A protein surface that sets greasy side chains beside positively charged lysines poses an awkward problem: a binder has to cover the first without paying too much to strip water from the second. The phosphocarrier protein NPr, from Enterobacterales, offers such a site, made of helical surface with neighboring loop and strand residues. The binder here is a nanobody (VHH). All structures and binding outcomes below come from computer prediction rather than measurement.

Target sequence: MIKETLTLNNKTGLHARPASAIAKIVGKCQSKVEFISRDKVIKGKSVIGLMTAGITGGAKVEVICEGTDEEAVFLEIKALFNAGFGEE

Starting nanobody: QVQLQESGGGSVQAGGSLKLSCAASGRISSILIMGWFRQAPGQDREFVATISDDGDTNYADSVKGRFTISRDNAKNTGYLQMNSLKPEDTAVYYCAADIRLRGSSLPFELYWGQGTQVTVSS

Predicted structure:
Amino acid sequence: MIKETLTLNNKTGLHARPASAIAKIVGKCQSKVEFISRDKVIKGKSVIGLMTAGITGGAKVEVICEGTDEEAVFLEIKALFNAGFGEE
Amino acid sequence: QVQLQESGGGSVQAGGSLKLSCAASGRISSILIMGWFRQAPGQDREFVATISDDGDTNYADSVKGRFTISRDNAKNTGYLQMNSLKPEDTAVYYCAADIRLRGSSLPFELYWGQGTQVTVSS
């Protein structure tokens, strides 16, 4: 199990495009992926769940990955967060 | 392949009620979350309410206590009961859903409806 805090490095937050990018990664992996923000558990495979979590730019978000490919999926998600999803 | 069709929009006086429906049709295997968003002229689309396949709901603070979201999983249809409507609720209301297609083992994808106008007069 990987449980790590990531910082969202864009200024517009987790809107439809970043949310879709995450859900695509999570939907292809074997691991269960969840996000925790403000005491809410968000399913990583849900575009709507991610968009509506109230995750703004610069927010800290806990990511939980558990499964056979947990390390690979975590690194992909971390790369997206660090790159700000290609947004400023 | 998949269509979301909103209905139930219209004009109403402040304090009134409307009930929106969103019917999903096509090659649908399952729907994870259904939701409603709205967009007023000159503003960004904003979240209104969501309901998951297990019945969990979430509401924007501006509509809590006035709006109720529900869904009928057998009909692939979501509903938004809007009570105590205010002029600031005037917007185009969009249905959205996380849908997995029939015959696909791959991820849920986001689909949008065409929108339905809600106008609340003072």
């Amino acid at each position: 199990m990987i449980k790590e805090t990531l910082t969202l490095n864009n200024k517009t937050g987790l809107h439809a495009r970043p949310a879709s990018a995450i859900a695509k990664i999570v939907g292809k992996c074997q691991s269960k992926v969840e996000f925790i923000s403000r005491d809410k558990v968000i399913k990583g495979k849900s575009v709507i769940g991610l968009m509506t979590a109230g995750i703004t730019g610069g927010a800290k978000v806990e990511v939980i990955c558990e499964g056979t490919d947990e390390e690979a999926v975590f690194l992909e998600i971390k790369a997206l967060f660090n790159a700000g999803f290609g947004e400023e | 392949q998949v269509q979301l069709q909103e209905s139930g929009g219209g004009s109403v006086q402040a304090g009134g009620s409307l009930k929106l429906s969103c019917a999903a049709s096509g090659r649908i295997s399952s729907i994870l979350i259904m939701g409603w968003f709205r967009q007023a002229p000159g503003q960004d689309r904003e979240f209104v309410a969501t309901i998951s396949d297990d019945g969990d709901t979430n509401y924007a603070d501006s509509v809590k206590g006035r709006f109720t979201i529900s869904r009928d999983n057998a009909k692939n249809t979501g509903y938004l009961q809007m009570n105590s409507l205010k002029p600031e609720d005037t917007a185009v209301y969009y249905c959205a859903a996380d849908i997995r297609l029939r015959g696909s083992s791959l991820p849920f994808e986001l689909y949008w409806g065409q929108g339905t106008q809600v106008t609340v007069s003072s």

Residues are numbered sequentially along each chain, without an antibody numbering scheme. Each round makes one swap in the nanobody and compares the variant with the current lead, the best design up to that point.

## Round 1: F108P

Q: Is F108P a neutral change as far as predicted binding goes?

A: No, it is highly detrimental. F108, in the CDR3 loop, lies against the target's K45, and with proline the model finds no convincing way to dock the binder. An aromatic ring can cover the hydrocarbon stem of a lysine, and proline probably lacks the reach.

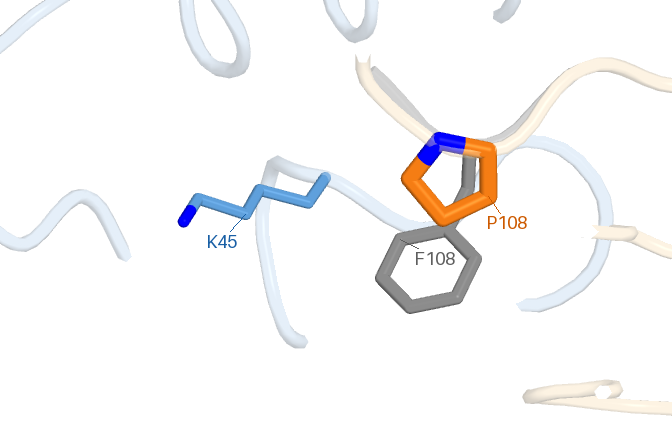
F108P near target K45, with the old side chain gray, the new one orange and target residues blue. Each close-up shows one of several predicted models, with close polar atoms joined by dashes; only those that persist from model to model count as bonds in the text.

## Round 2: L32D

Q: Would dropping L32D from the panel mean missing a better predicted binder?

A: No, drop it; predicted binding declines steeply. L32, in CDR1, rests against target K45 and S46, while the aspartate variant has no reliable docked arrangement. A nearby lysine might seem to invite an acid, but leucine's nonpolar bulk appears to matter more.

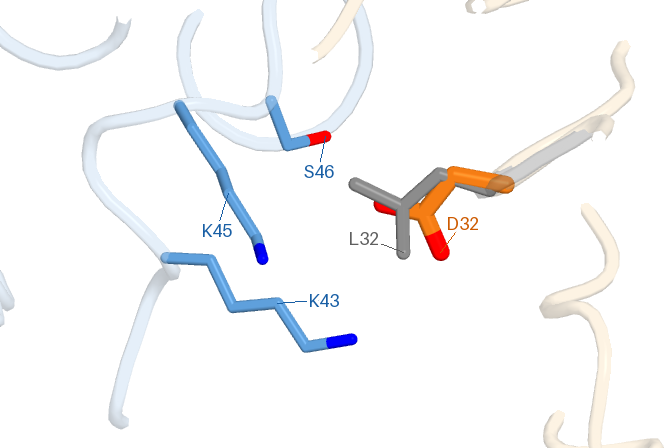
L32D with target K43, K45 and S46.

## Round 3: F108E

Q: In predicted binding, is F108E an improvement or a regression over the current lead?

A: A large regression. Glutamate could in principle pair with target K45, yet the ring's contact is gone and no credible complex emerges. This suggests that position 108 serves the lysine's stem more than its charged tip.

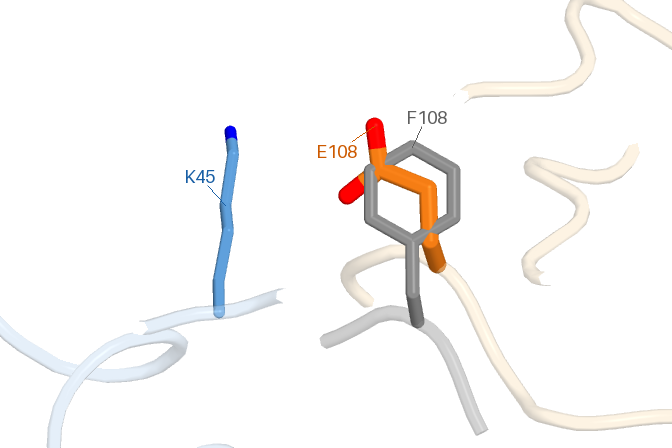
F108E beside target K45.

## Round 4: D98Q

Q: Does D98Q leave predicted binding unchanged?

A: No, it does severe harm. D98, in CDR3, hydrogen-bonds to target S46 and to the backbone of V47 and I48, while nestling against S46 and I48. With glutamine, the binder cannot be placed with confidence. Backbone NH groups at the start of a helix welcome a negative charge, which probably explains why aspartate suits this spot.

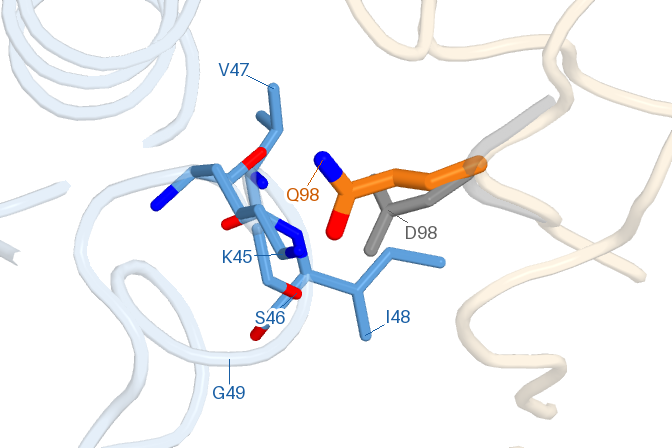
D98Q overlaid on the earlier design's pose, with target K45 through G49.

## Round 5: I33F

Q: If I33F is left out, is a better predicted binder lost?

A: No, predicted binding declines. I33, in CDR1, contacts target I48, and phenylalanine extends that to K43 and S46. The binder also gains salt bridges from D53 and D54 to target K43, and a contact from A96 to target I48. These additions do not explain the decline, though the ring may be too bulky to sit comfortably.

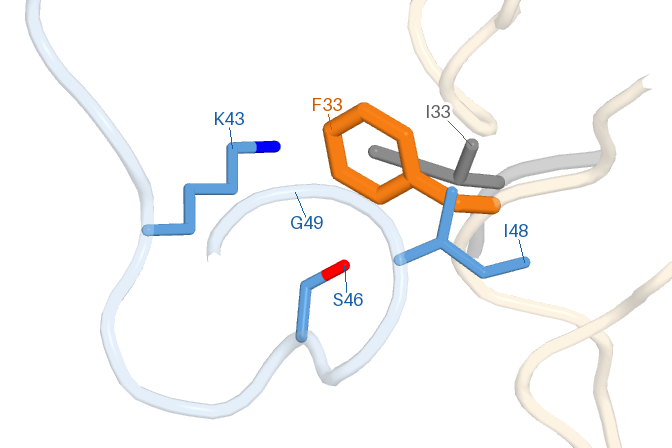
I33F among target K43, S46, I48 and G49.

## Round 6: F108Q

Q: Is the F108Q variant predicted to be a step forward or back from the current lead?

A: A step back. Glutamine only grazes target K45, where phenylalanine makes solid contact. The loss is milder than with proline or glutamate, but all three results are consistent with a need for a broad nonpolar face here.

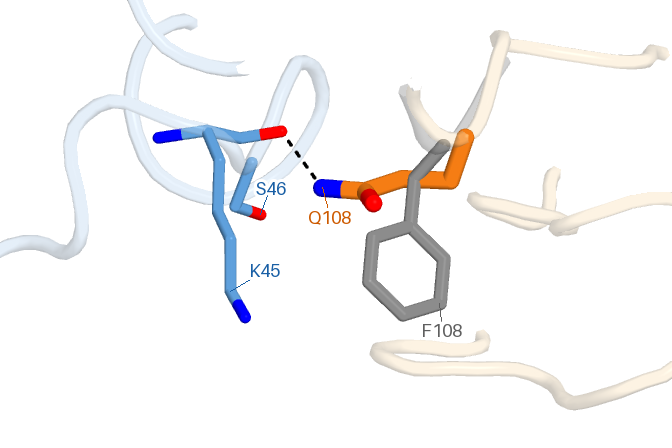
F108Q near target K45 and S46.

## Round 7: P107S

Q: Is P107S neutral for predicted binding?

A: No, it is beneficial, and the variant becomes the current lead. Proline and serine at this CDR3 position both sit against target G27, so the contacts do not account for the gain. Serine may let the loop relax while staying small enough to approach the helix closely.

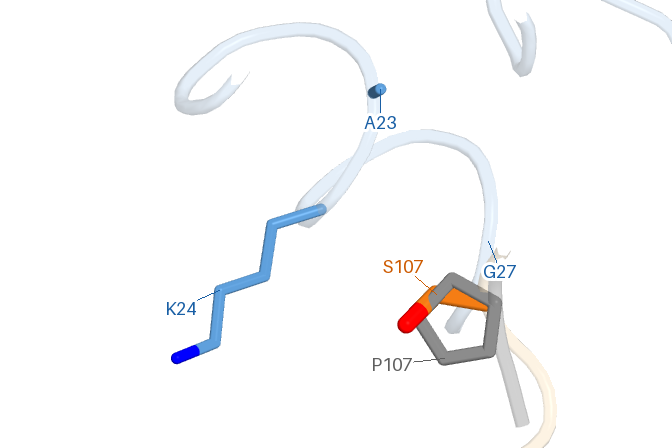
P107S facing target A23, K24 and G27.

## Round 8: D98R

Q: Would skipping D98R mean overlooking a better predicted binder?

A: No, predicted binding falls sharply. Aspartate's hydrogen bonds to target S46 and the V47 and I48 backbone give way to a complex the model cannot settle. Arginine is long, positive and a hydrogen-bond donor, so it is probably a poor partner for backbone groups that need an acceptor.

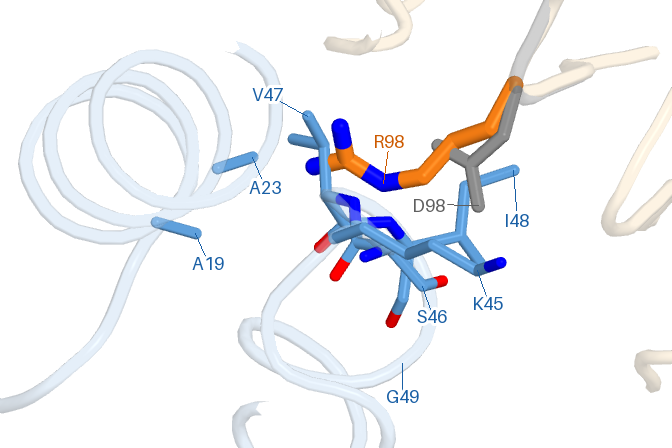
D98R overlaid on the earlier design's pose, with target A19, A23 and K45 through G49.

## Round 9: D53R

Q: Against the current lead, is D53R a predicted improvement or a regression?

A: A major regression. In the current lead, D53 of CDR2 forms a salt bridge with target K43, whereas arginine keeps no consistent contact with the target. Turning an attraction into a likely repulsion is the simplest explanation.

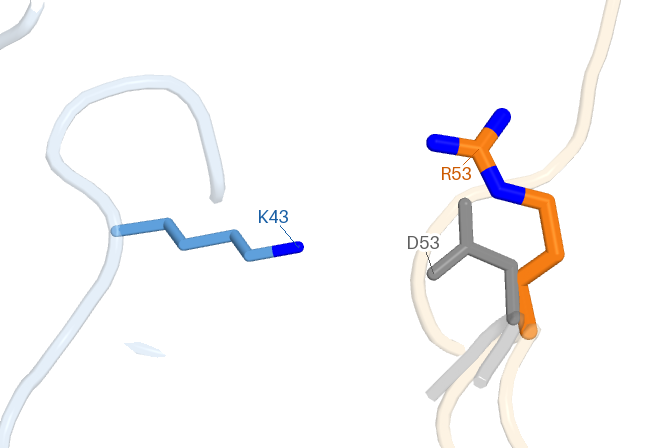
D53R beside target K43.

## Round 10: A97H

Q: As far as predicted binding goes, is A97H a neutral swap?

A: No, it is detrimental. Alanine and histidine at this CDR3 position both just brush target I48, and the binder's D98 gains a contact with target V47. The contacts leave the loss unexplained, although a bulky ring next to D98 could disturb the base of the loop.

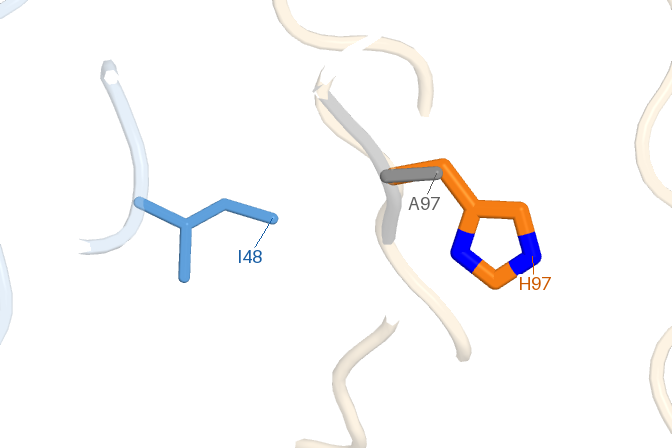
A97H near target I48.

## Round 11: L32S

Q: Suppose L32S is cut from the panel. Does a better predicted binder go with it?

A: No, predicted binding is far weaker. In the current lead, L32 lies against target K43, K45 and S46, and with serine no dependable binding mode appears. Serine is uncharged, so the problem with aspartate was probably more than charge: both give up leucine's greasy surface.

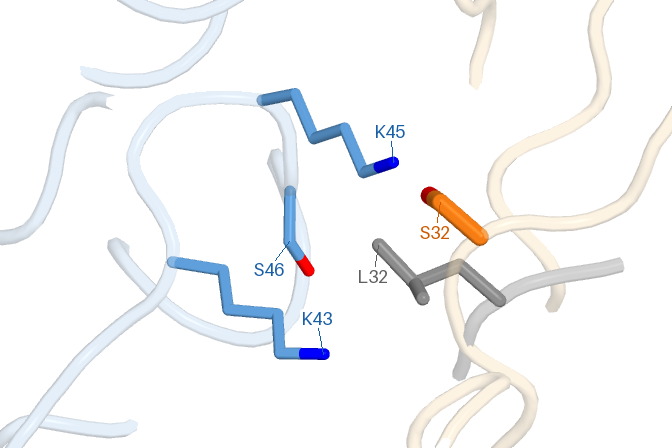
L32S with target K43, K45 and S46.

## Round 12: S107N

Q: Does S107N advance or set back predicted binding relative to the current lead?

A: It sets it back. Asparagine meets target G27 just as serine does, so the contacts offer no reason. Glycine lets a partner come very close to the helix, and serine, smaller than both asparagine and proline, may simply fit best.

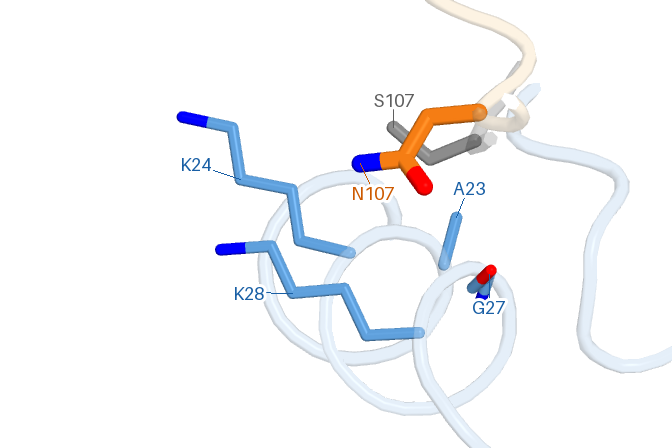
S107N facing target A23, K24, G27 and K28.

## Round 13: D98N

Q: Is D98N predicted to be neutral for binding?

A: No, it is very damaging. Asparagine has nearly the shape of aspartate, yet the bonds to target S46, V47 and I48 are replaced by no trustworthy arrangement at all. With size almost unchanged, the result points to the carboxylate itself, with its charge and paired acceptor oxygens.

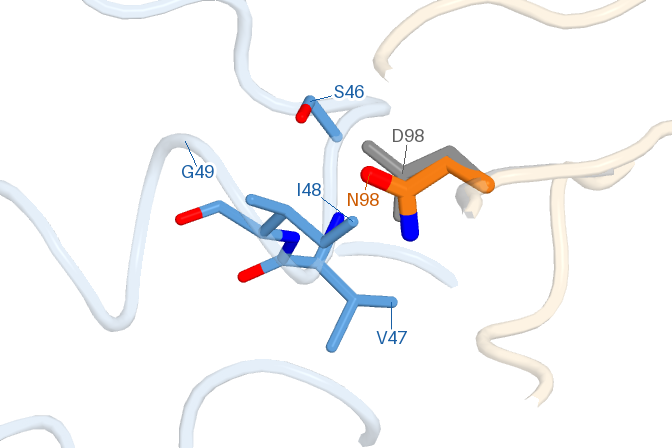
D98N overlaid on the earlier design's pose, with target S46 through G49.

## Round 14: I33V

Q: Would discarding I33V mean missing a better predicted binder?

A: Yes, keep it; it is predicted to bind better and becomes the current lead, with S107 retained. Valine preserves the contact with target I48, while the binder's D54 gains a salt bridge to target K43 and its L110 reaches target M51. Since phenylalanine fares worse despite also gaining that bridge, a smaller side chain may be what helps the surfaces settle together.

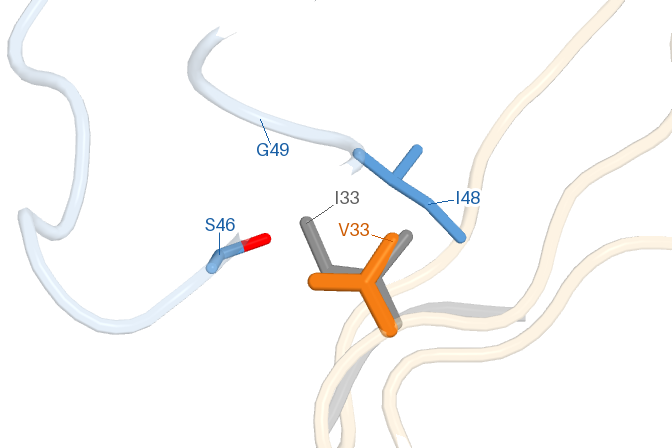
I33V near target S46, I48 and G49.

## Round 15: L32R

Q: In predicted binding, is L32R a gain or a loss against the current lead?

A: A heavy loss. Leucine's contact with target K45 and S46 goes, and the model cannot commit to a placement. Like the earlier replacements, arginine puts a polar group where leucine seems to be preferred, and its charge may also repel the target's lysines.

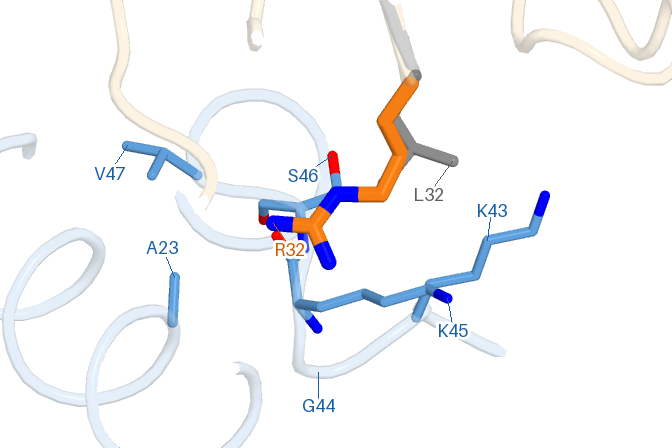
L32R overlaid on the earlier design's pose, with target A23 and K43 through V47.

## Round 16: D54W

Q: Can D54W be counted as neutral for predicted binding?

A: No, it is strongly detrimental. D54, in CDR2, pairs with target K43, and the tryptophan variant yields no well-defined complex. The lost salt bridge and the added bulk could both contribute, and this swap cannot separate them.

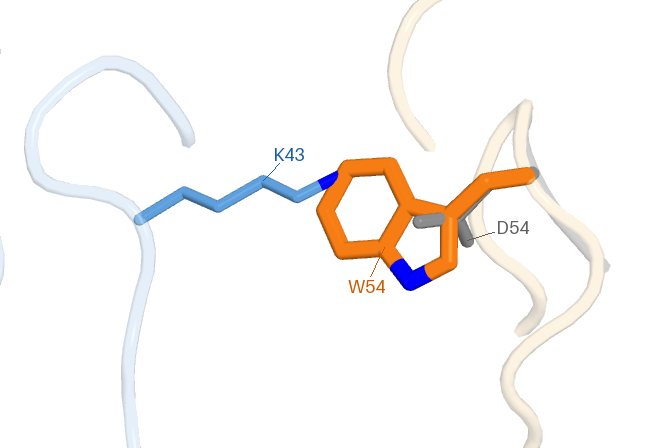
D54W overlaid on the earlier design's pose, with target K43.

## Round 17: L32K

Q: Would the panel miss a better predicted binder without L32K?

A: No, predicted binding drops a long way. Leucine fits against target K45 and S46, but lysine leaves the docking unresolved. Acidic, neutral polar and basic replacements all fare badly, which suggests that nonpolar contact is what counts at position 32.

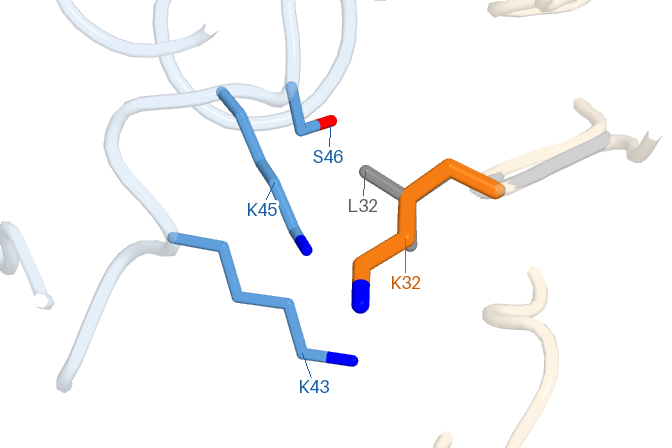
L32K overlaid on the earlier design's pose, with target K43, K45 and S46.

## Round 18: D98I

Q: Is D98I a predicted improvement or a regression over the current lead?

A: A steep regression. D98 both touches and hydrogen-bonds to target S46, V47 and I48, and with isoleucine no persuasive complex forms. A greasy side chain might seem to suit V47 and I48, but it cannot accept hydrogen bonds. Like the other replacements here, it lacks the carboxylate that this spot appears to need.

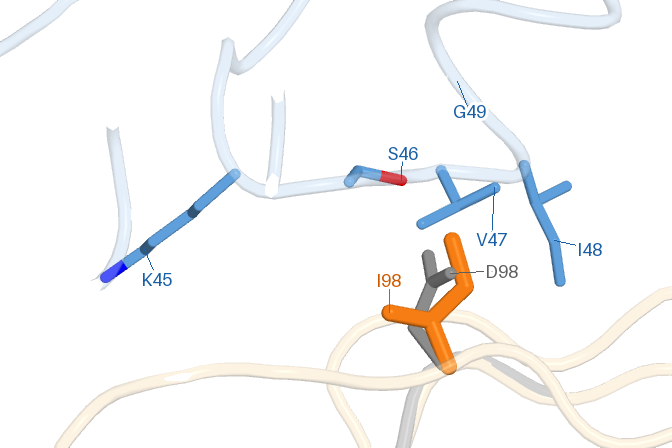
D98I overlaid on the earlier design's pose, with target K45 through G49.

## What this target wants

The best design overall carries P107S and I33V. It is predicted to bind far better than the starting nanobody, with moderate confidence in the modelled interface.

Final nanobody: QVQLQESGGGSVQAGGSLKLSCAASGRISSILVMGWFRQAPGQDREFVATISDDGDTNYADSVKGRFTISRDNAKNTGYLQMNSLKPEDTAVYYCAADIRLRGSSLSFELYWGQGTQVTVSS

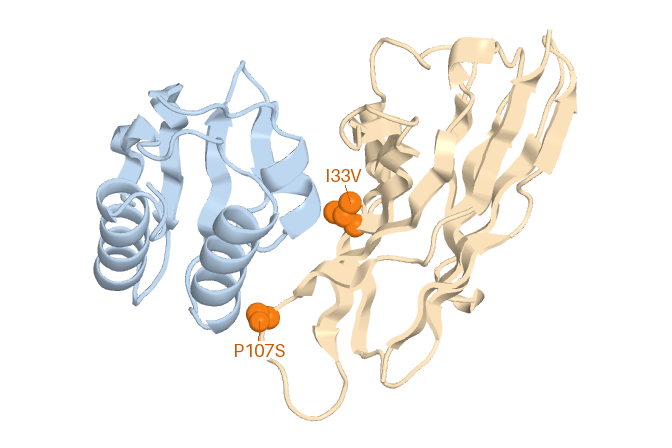
The whole final complex, with the target pale blue, the binder pale orange and the side chains that differ from the start as orange spheres.

The predictions favor an aspartate at binder position 98, hydrogen-bonded to target S46 and the backbone of V47 and I48. Around it, they favor nonpolar cover for target K45 from L32 and F108, and acidic partners for target K43 from D53 and D54. The two lysines thus appear to want different things, one a greasy surface and the other an opposite charge.

The target's patch of V47, I48, M51 and T52 is covered by the binder's V33 and L110 and by framework residues F37, F47 and W112. Of these, only position 33 is varied, so the case for the others rests on modelled contacts alone. Binder R100 remains close to the like charge of target K45, with untested effect.

At the remaining tested positions, the predictions favor compact side chains: valine at 33, alanine at 97 and serine at 107. They argue against added bulk there, against polar or charged residues at 32 and 108, against proline at 108, and against giving up the acids at 53, 54 and 98, even for as close a mimic as asparagine at 98.